# Shaping a nanobody against a PadR regulator domain

A tyrosine stands out from a helix at this binding site, offering a ring to lean on and a hydroxyl for hydrogen bonding. It belongs to the target, a transcription regulator PadR N-terminal domain-containing protein from unclassified Candidatus Heimdallarchaeota. The binder is a 122-residue nanobody. All structures and binding effects here are computed predictions, not laboratory measurements.

Target sequence, possibly one domain of the protein: MYKDKKYKPVDRLWKKLRLDNLWMWILKLLMEENKYAYELRQEIKERFKFEPATVTSYAVLYRLERQGYVSEASRSKTPNRKYYEITDLGKEAFELAKKVLNGTMTELLETTE

Starting nanobody: QVQLQESGGGLVQAGGSLRLSCAASGNISDIIFQGWYRQAPGKERELVAGIGIDGDTEYADSVKGRFTISRDNAKNTVYLQMNSLKPEDTAVYYCAVLTFDDGLRDEPDLYWGQGTQVTVSS

Co-folded model of the target and the binder:
Amino acid sequence: MYKDKKYKPVDRLWKKLRLDNLWMWILKLLMEENKYAYELRQEIKERFKFEPATVTSYAVLYRLERQGYVSEASRSKTPNRKYYEITDLGKEAFELAKKVLNGTMTELLETTE
Amino acid sequence: QVQLQESGGGLVQAGGSLRLSCAASGNISDIIFQGWYRQAPGKERELVAGIGIDGDTEYADSVKGRFTISRDNAKNTVYLQMNSLKPEDTAVYYCAVLTFDDGLRDEPDLYWGQGTQVTVSS
């Protein structure tokens, strides 16, 4: 439905919430478990039904790490894989993002008699 | 500015092999992703093989087991070894590098080579 050309602004909203804000979805997954880049892309595709490009995923992960929202996990299950771990700053950012989204819905759902 | 120099393309018989090279030069800081894309006439450009800053590799299903991506970080060079070539592999092959162009911007950019023709004859 949202990908129908009849509803172009809704399709754009759908894409903006997902591809343009991929960082939120990555942080959600890292709240659950430390993961490496390929696992994140595959799980997003399987669970959330959108497919970030490999280049985009690497760009977002790099930015998240440099800004302090994620870090390389101190222990990894395999020594030849870089596992990402969410930091305390990353957890805080994710909670704030949820508040922004919830506040937006509250305002949009406001009614006047 | 970032410059990419591709080499190694050409004409080859089906079943043959080619090795592509892509050397990056200029004001390069962190290289986040390197890859090879291809575009056949009338088709969209597609990722063939990529290697991320973490060392993980990714391949298109159509080339798995036949193509191998590798890199030499000392030379800022990425390679694509193409074995068991098929006529369907005929395309212009483009090197792509995700990096910062001199540290002036807070976001990386994806830089492209000029392309090298690979033609596989039956």

Numbering runs sequentially along each chain, without an antibody scheme. That tyrosine is target Tyr58, initially met by the nanobody's CDR1 and CDR2 loops, while CDR3 touches target Val55, Ala59, Tyr62 and Arg63. Each design mutates the parent sequence, meaning the best-ranked nanobody so far.

1. What does Gly52→Asp do in CDR2, where the glycine only grazes target Tyr58? The design ranks higher and becomes the parent sequence. Asp52 rests against that tyrosine and hydrogen-bonds to it, which plausibly helps in this setting. Elsewhere, binder Asp54 shifts from target Tyr58 to target Arg81 and the Lys82 backbone, binder Leu47 reaches target Thr54, and binder Asp30 loses its hydrogen bond to target Tyr62.

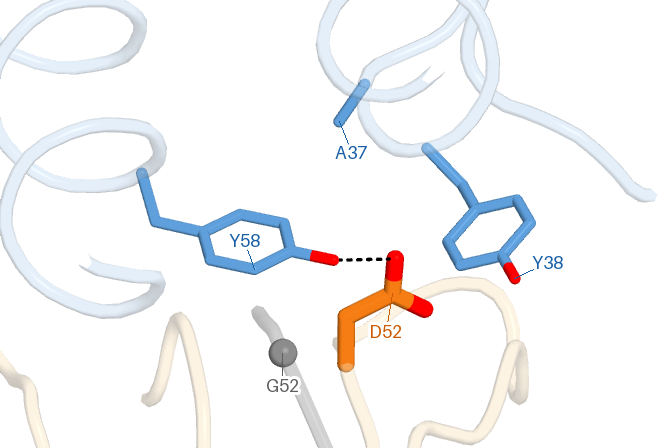
Gly52→Asp near target Ala37, Tyr38 and Tyr58, with the old residue gray, the new one orange and the target blue. In every panel, a dashed line is a polar contact in that particular model; the description keeps to bonds found in a majority of the models.

2. How do Asp30→Thr, Asp52→Gly and Asp56→Glu fare together? In the parent sequence, Asp30 forms a salt bridge with target Arg66, Asp52 bonds to target Tyr58, and Asp56 touches target Tyr38 while pairing with target Arg81. The result is a predicted loss. Thr30 meets target Tyr62 and Glu56 keeps the salt bridge, but Gly52 gives up its hydrogen bond. Binder Asp54 returns to target Tyr58, perhaps without fully compensating.

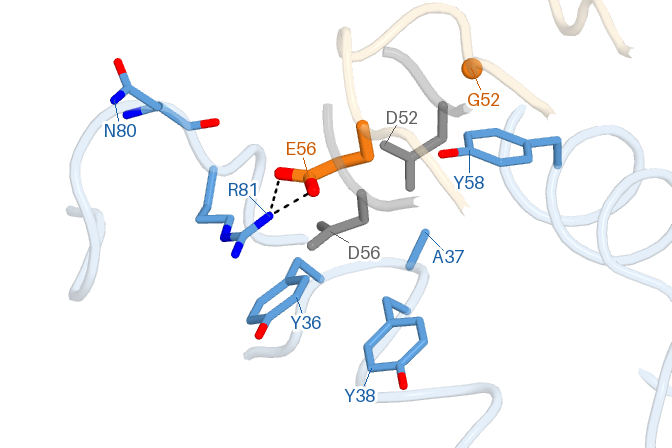
Asp56→Glu and Asp52→Gly beside target Tyr38, Tyr58 and Arg81.

3. What comes of Glu58→His with Pro108→Phe? Binder Glu58 pairs with target Arg41 and hydrogen-bonds to target Thr54, but lies near the like-charged target Glu51. Pro108, in CDR3, touches target Ala59. The pair is predicted to weaken binding. His58 contacts target Tyr38, Thr54 and Tyr58, and Phe108 covers target Ala59, Tyr62 and Arg63. However, binder Ile32 and Leu98 slip off target Tyr58, suggesting that the new rings disturb existing packing here.

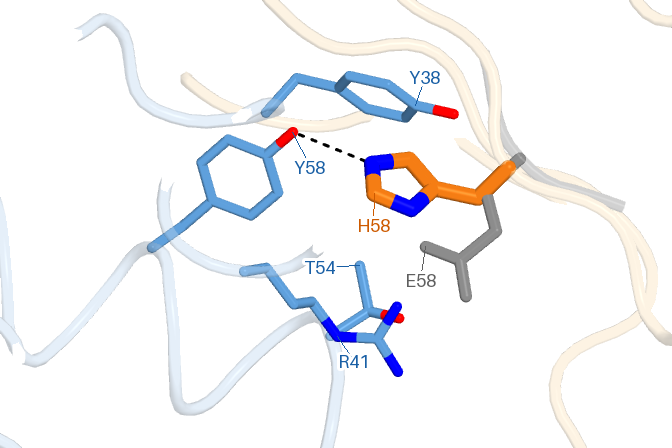
Glu58→His among target Tyr38, Arg41, Thr54 and Tyr58.

4. What happens with Ile32→Ala, Asp56→Asn and Leu110→Met? Ile32 lies against target Tyr58 and Tyr62, Asp56 pairs with target Arg81, and Leu110 touches target Val55. This design ranks far lower, and the nanobody cannot be placed reliably. Shrinking a hydrophobic side chain and removing a charge could both contribute.

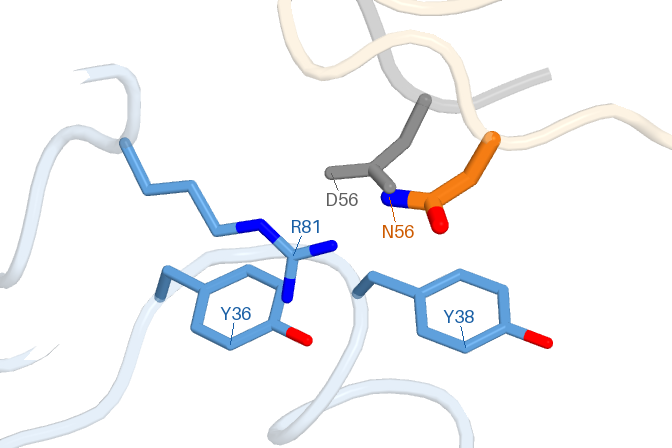
Asp56→Asn near target Tyr36, Tyr38 and Arg81.

5. Where do Ile32→Val, Asp52→Ile and Glu107→Ser lead? Ile32 and Asp52 both contact target Tyr58, while Glu107 makes a salt bridge with target Arg63. They bring a large predicted loss and leave the binding geometry uncertain. Isoleucine cannot reproduce aspartate's hydrogen bond and serine lacks glutamate's charge, although no single mutation can be blamed.

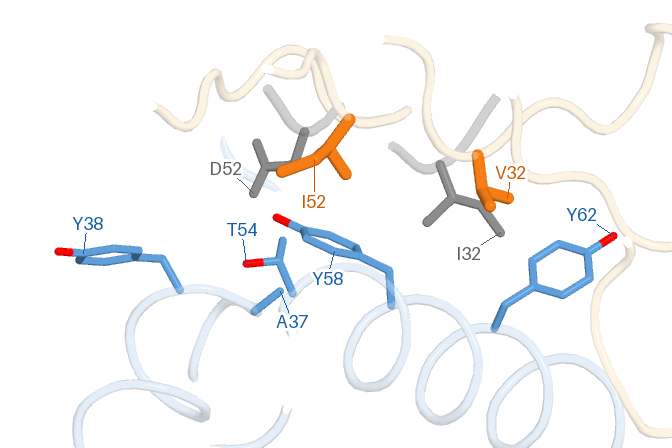
Ile32→Val and Asp52→Ile with target Tyr38, Tyr58 and Tyr62.

6. What is the effect of Ile32→Gln, Asp106→Glu and Glu107→Tyr? The old residues meet target Tyr58 and Tyr62, target Gln67, and target Arg63, respectively. The combination is predicted to diminish binding sharply, and no dependable complex emerges. A polar amide may suit the tyrosine rings poorly, and Tyr107 cannot form a salt bridge.

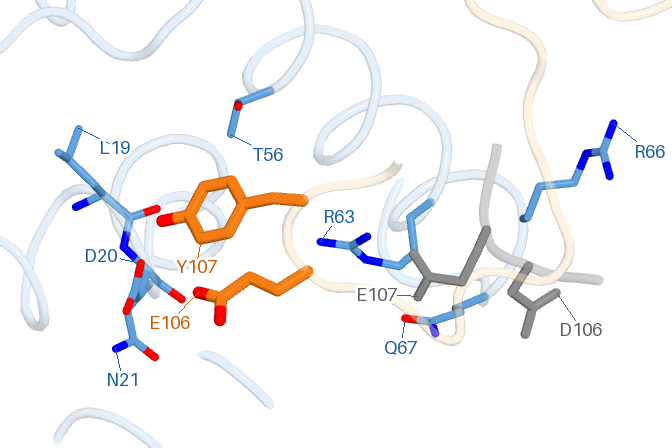
Glu107→Tyr and Asp106→Glu, overlaid on the earlier pose, near target Arg63, Arg66 and Gln67.

7. How does the interface respond to Asp56→Val and Leu110→Trp? Asp56 sits against target Tyr38 and Arg81, and Leu110 against target Val55. The design ranks much lower, with no trustworthy placement. Valine offers the arginine no countercharge, and tryptophan may be too bulky for the leucine's space.

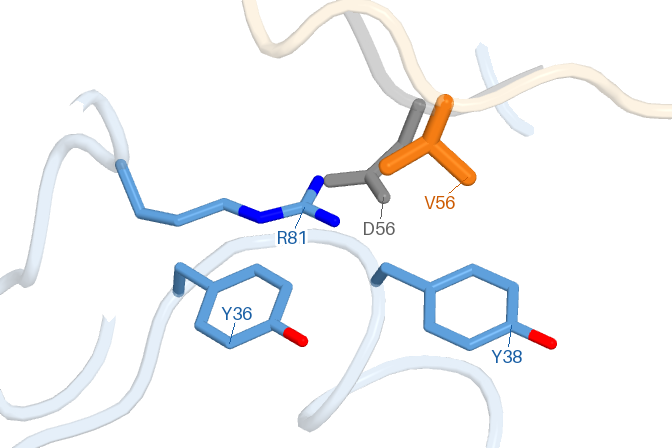
Asp56→Val beside target Tyr36, Tyr38 and Arg81.

8. What about Ile53→Tyr alone, at a CDR2 position that just brushes target Tyr62? It is predicted to weaken binding. The new ring leans on target Lys82, while binder Leu47 leaves target Thr54 and binder Asp106 leaves target Gln67. In this background, the new contact apparently does not repay those losses.

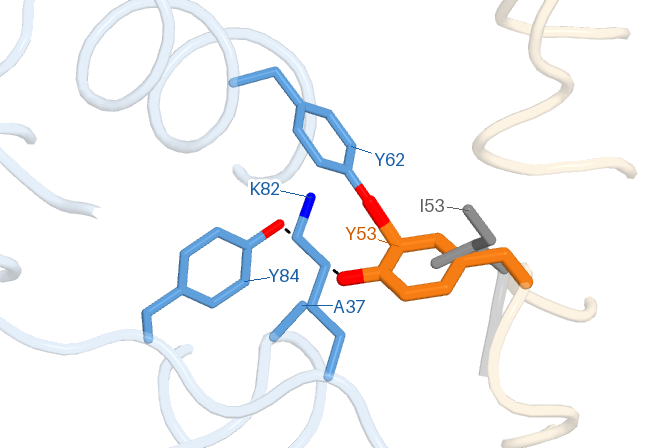
Ile53→Tyr with target Ala37, Tyr62, Lys82 and Tyr84.

9. What follows from Asp56→Leu, Asp106→Gly and Pro108→Ile? Asp56 pairs with target Arg81, and the two CDR3 residues touch target Gln67 and Ala59. The predicted loss is large, and the complex is poorly defined. Leucine cannot keep the salt bridge, and adding glycine while removing proline may loosen CDR3.

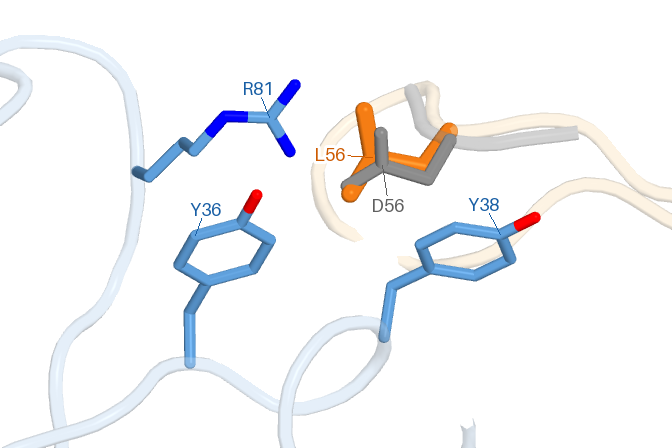
Asp56→Leu, superimposed on the earlier pose, near target Tyr36, Tyr38 and Arg81.

10. How do Phe33→His and Asp54→Trp compare with the parent sequence? Phe33 covers target Thr54, Val55 and Tyr58, while binder Asp54 touches target Arg81 and bonds to the target's Lys82 backbone. They rank far lower, leaving no reliable contacts to inspect. Histidine may cover its patch less well, and tryptophan may crowd CDR2.

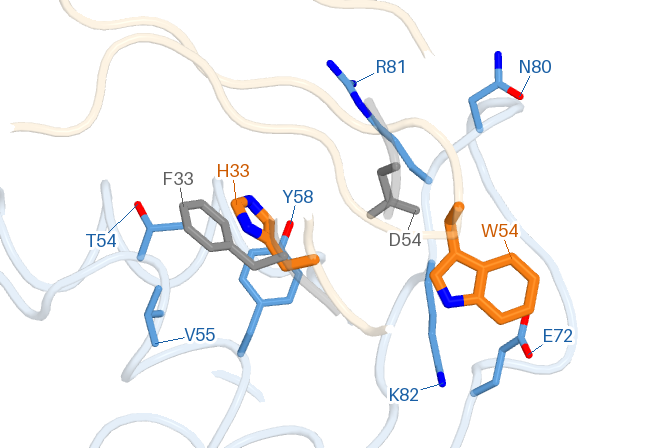
Asp54→Trp and Phe33→His with target Thr54, Val55, Tyr58, Arg81 and Lys82.

11. What does Asp102→Glu do in CDR3, where the aspartate has no lasting target contact? Predicted binding is about the same, so the parent sequence stays. The longer acid finds no steady partner either, which probably explains the result.

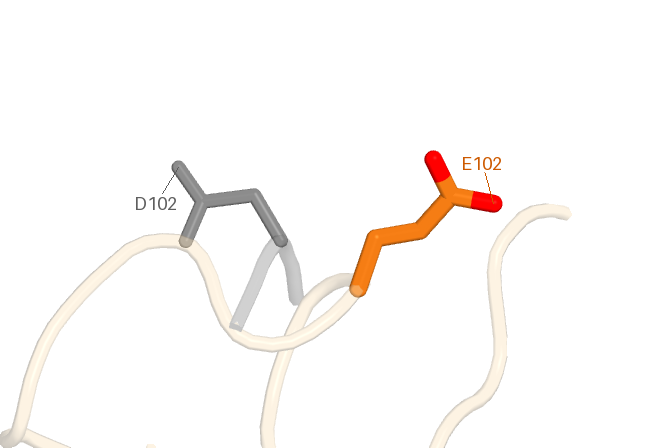
Asp102→Glu, with no target residue close enough to draw.

12. What if Ile53→Tyr, Glu58→His and Asp102→Glu arrive together? Ile53 skims target Tyr62, Glu58 engages target Arg41 and Thr54, and Asp102 is free. This is a predicted gain, and all three carry forward. His58 nestles against target Tyr38, Thr54 and Tyr58, hydrogen-bonding to the last, while Tyr53 and Glu102 make no steady contact. Histidine's packing and relief of repulsion from target Glu51 are plausible causes, though that mutation is not isolated.

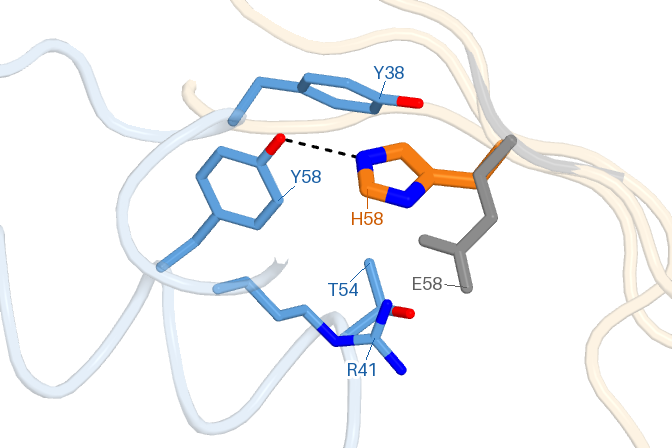
Glu58→His beside target Tyr38, Arg41, Thr54 and Tyr58.

13. How does this parent sequence take Asp30→Thr, Asp52→Gly and Pro108→Phe? Asp30 now lacks a steady partner, Asp52 bonds to target Tyr58, and Pro108 touches target Ala59 and Tyr62. The set is predicted to boost binding and is kept. Thr30 meets target Tyr62, and Phe108 extends the proline's coverage to target Arg63. Gly52 loses its hydrogen bond, but binder Tyr53 settles against target Tyr58 and Tyr62 and bonds to target Glu65. Each mutation appeared earlier in a lower-ranked design, so their value seems to depend on their neighbours.

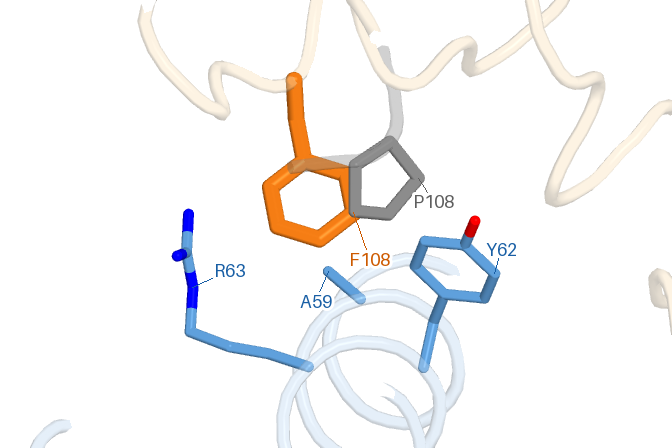
Pro108→Phe with target Ala59, Tyr62 and Arg63.

14. What do Ile32→Val and Asp56→Glu change? Ile32 contacts target Tyr58 and Tyr62, and Asp56 now holds only target Arg81. Together they are predicted to strengthen binding, giving a new parent sequence. Val32 keeps both tyrosines, while Glu56 retains the salt bridge and also lies against target Tyr36 and Tyr38. The acid's extra reach may be responsible, but valine could contribute too.

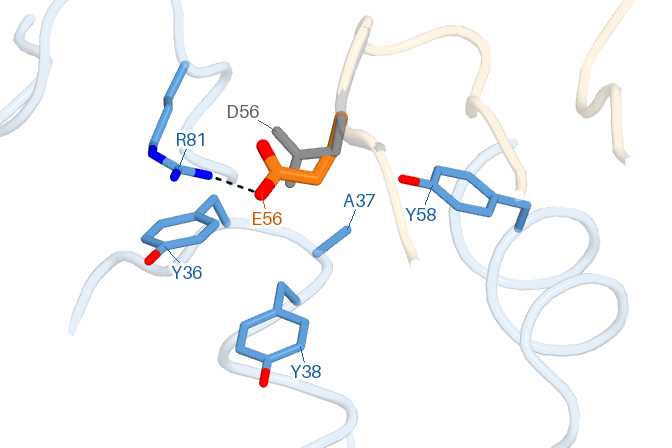
Asp56→Glu among target Tyr36, Tyr38 and Arg81.

15. How does Phe33→Val fare, given that the ring spans target Thr54, Val55 and Tyr58? It ranks lower. Valine still reaches target Val55 and Tyr58, but neither it nor binder Leu47 touches target Thr54. The smaller side chain probably covers too little of the helix.

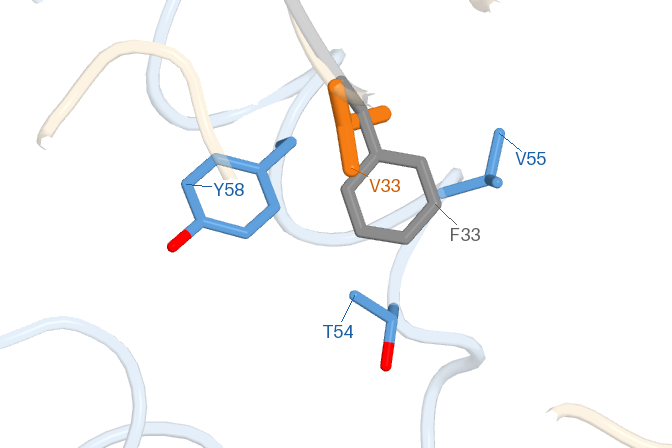
Phe33→Val beside target Thr54, Val55 and Tyr58.

16. What results from Phe33→Leu, Leu98→Tyr and Phe100→Tyr? Phe33 rests on target Thr54, Val55 and Tyr58, Leu98 on target Val55 and Ala59, and Phe100 on target Tyr62 and Arg66. A large predicted loss follows. The replacements keep the same partners, although binder Asp106 loses a salt bridge with target Arg66. The contacts do not readily explain so steep a drop.

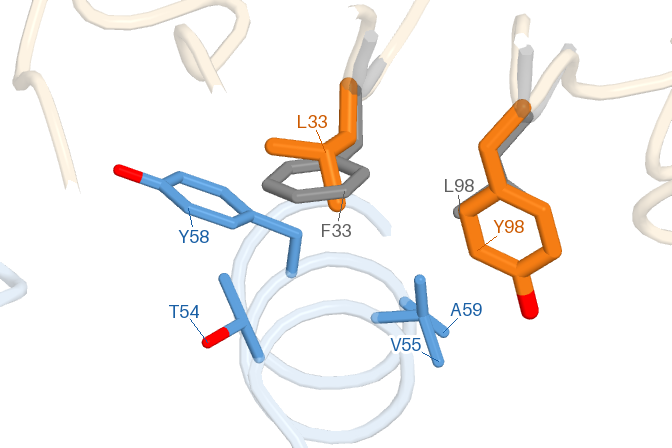
Phe33→Leu and Leu98→Tyr with target Thr54, Val55, Tyr58 and Ala59.

17. Where does a design with Asp54→Trp, Leu98→Val and Phe100→Asp land? Binder Asp54 now hydrogen-bonds to target Tyr58 and Tyr84, while Leu98 and Phe100 line the target helix from Val55 to Arg66. It ranks far below the parent sequence, without a credible bound arrangement. Lost hydrogen bonds and reduced hydrophobic cover are both possible causes.

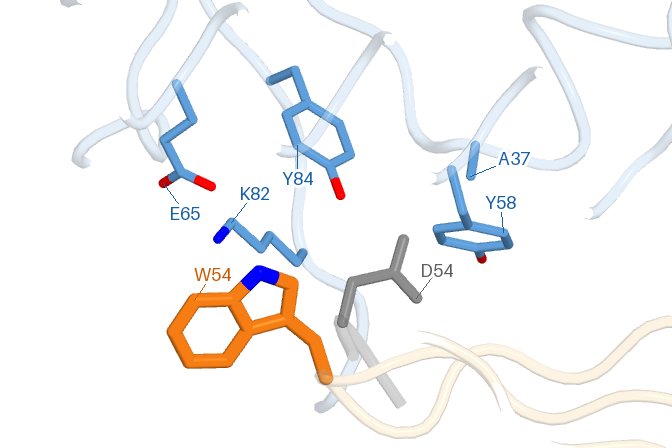
Asp54→Trp, overlaid on the earlier pose, near target Tyr58, Lys82 and Tyr84.

18. What do Thr30→Val, Tyr53→Arg and His58→Gly bring? Thr30 touches target Tyr62, Tyr53 engages target Tyr58, Tyr62, Glu65 and Tyr84, and His58 meets target Ala37, Tyr38, Thr54 and Tyr58. They are predicted to weaken binding greatly. Val30 and Arg53 touch only target Tyr62, and Gly58 has no steady partner. Binder Asp54 also leaves target Tyr58, pairing with target Lys82 but nearing the like-charged target Glu65. Removing both rings likely unravels the CDR2 network.

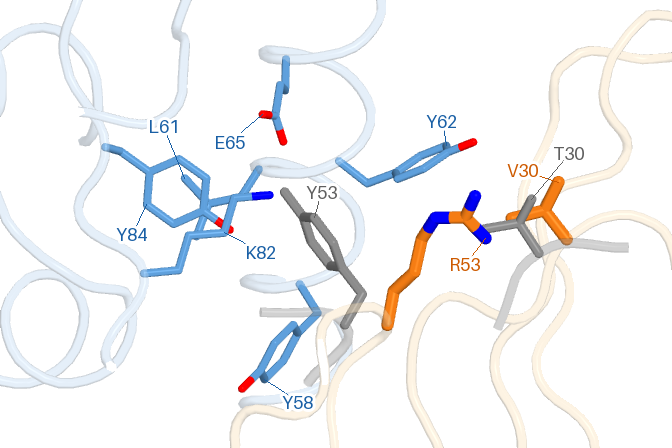
Tyr53→Arg and Thr30→Val near target Tyr58, Tyr62, Glu65 and Tyr84.

The best overall is design 14, which ranks far higher than the start and has a confidently predicted interface. It carries Asp30→Thr, Ile32→Val, Ile53→Tyr, Asp56→Glu, Glu58→His, Asp102→Glu and Pro108→Phe, with position 52 back to glycine.

Final nanobody: QVQLQESGGGLVQAGGSLRLSCAASGNISTIVFQGWYRQAPGKERELVAGIGYDGETHYADSVKGRFTISRDNAKNTVYLQMNSLKPEDTAVYYCAVLTFDEGLRDEFDLYWGQGTQVTVSS

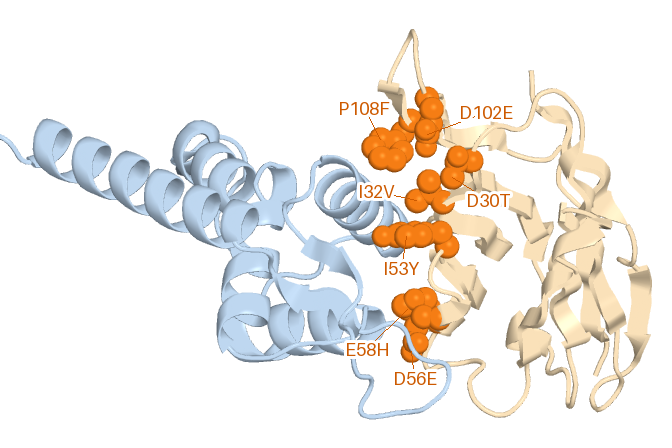
The final complex, with the target pale blue, the binder pale orange and side chains that differ from the start as orange spheres.

The predictions favor a binder that surrounds target Tyr58 and Tyr62 with rings and compact hydrophobic groups. Binder Val32, Phe33, Leu98, Phe100 and Phe108 cover that helix, and position 33 prefers phenylalanine to valine. In CDR2, the favored side chains both pack and hydrogen-bond: Tyr53, Asp54 and His58. Acids meet the flanking arginines, with binder Glu56 at target Arg81 and binder Glu102 and Asp106 at target Arg66.

The predictions argue against an uncharged residue at binder position 56, tryptophan at 54, alanine or glutamine at 32, and stripping the rings from 53 and 58, though all of this evidence comes from combined mutations. They also favor judging residues in company: binder Tyr53 is a predicted loss when introduced alone, yet sits at the heart of the best modelled interface.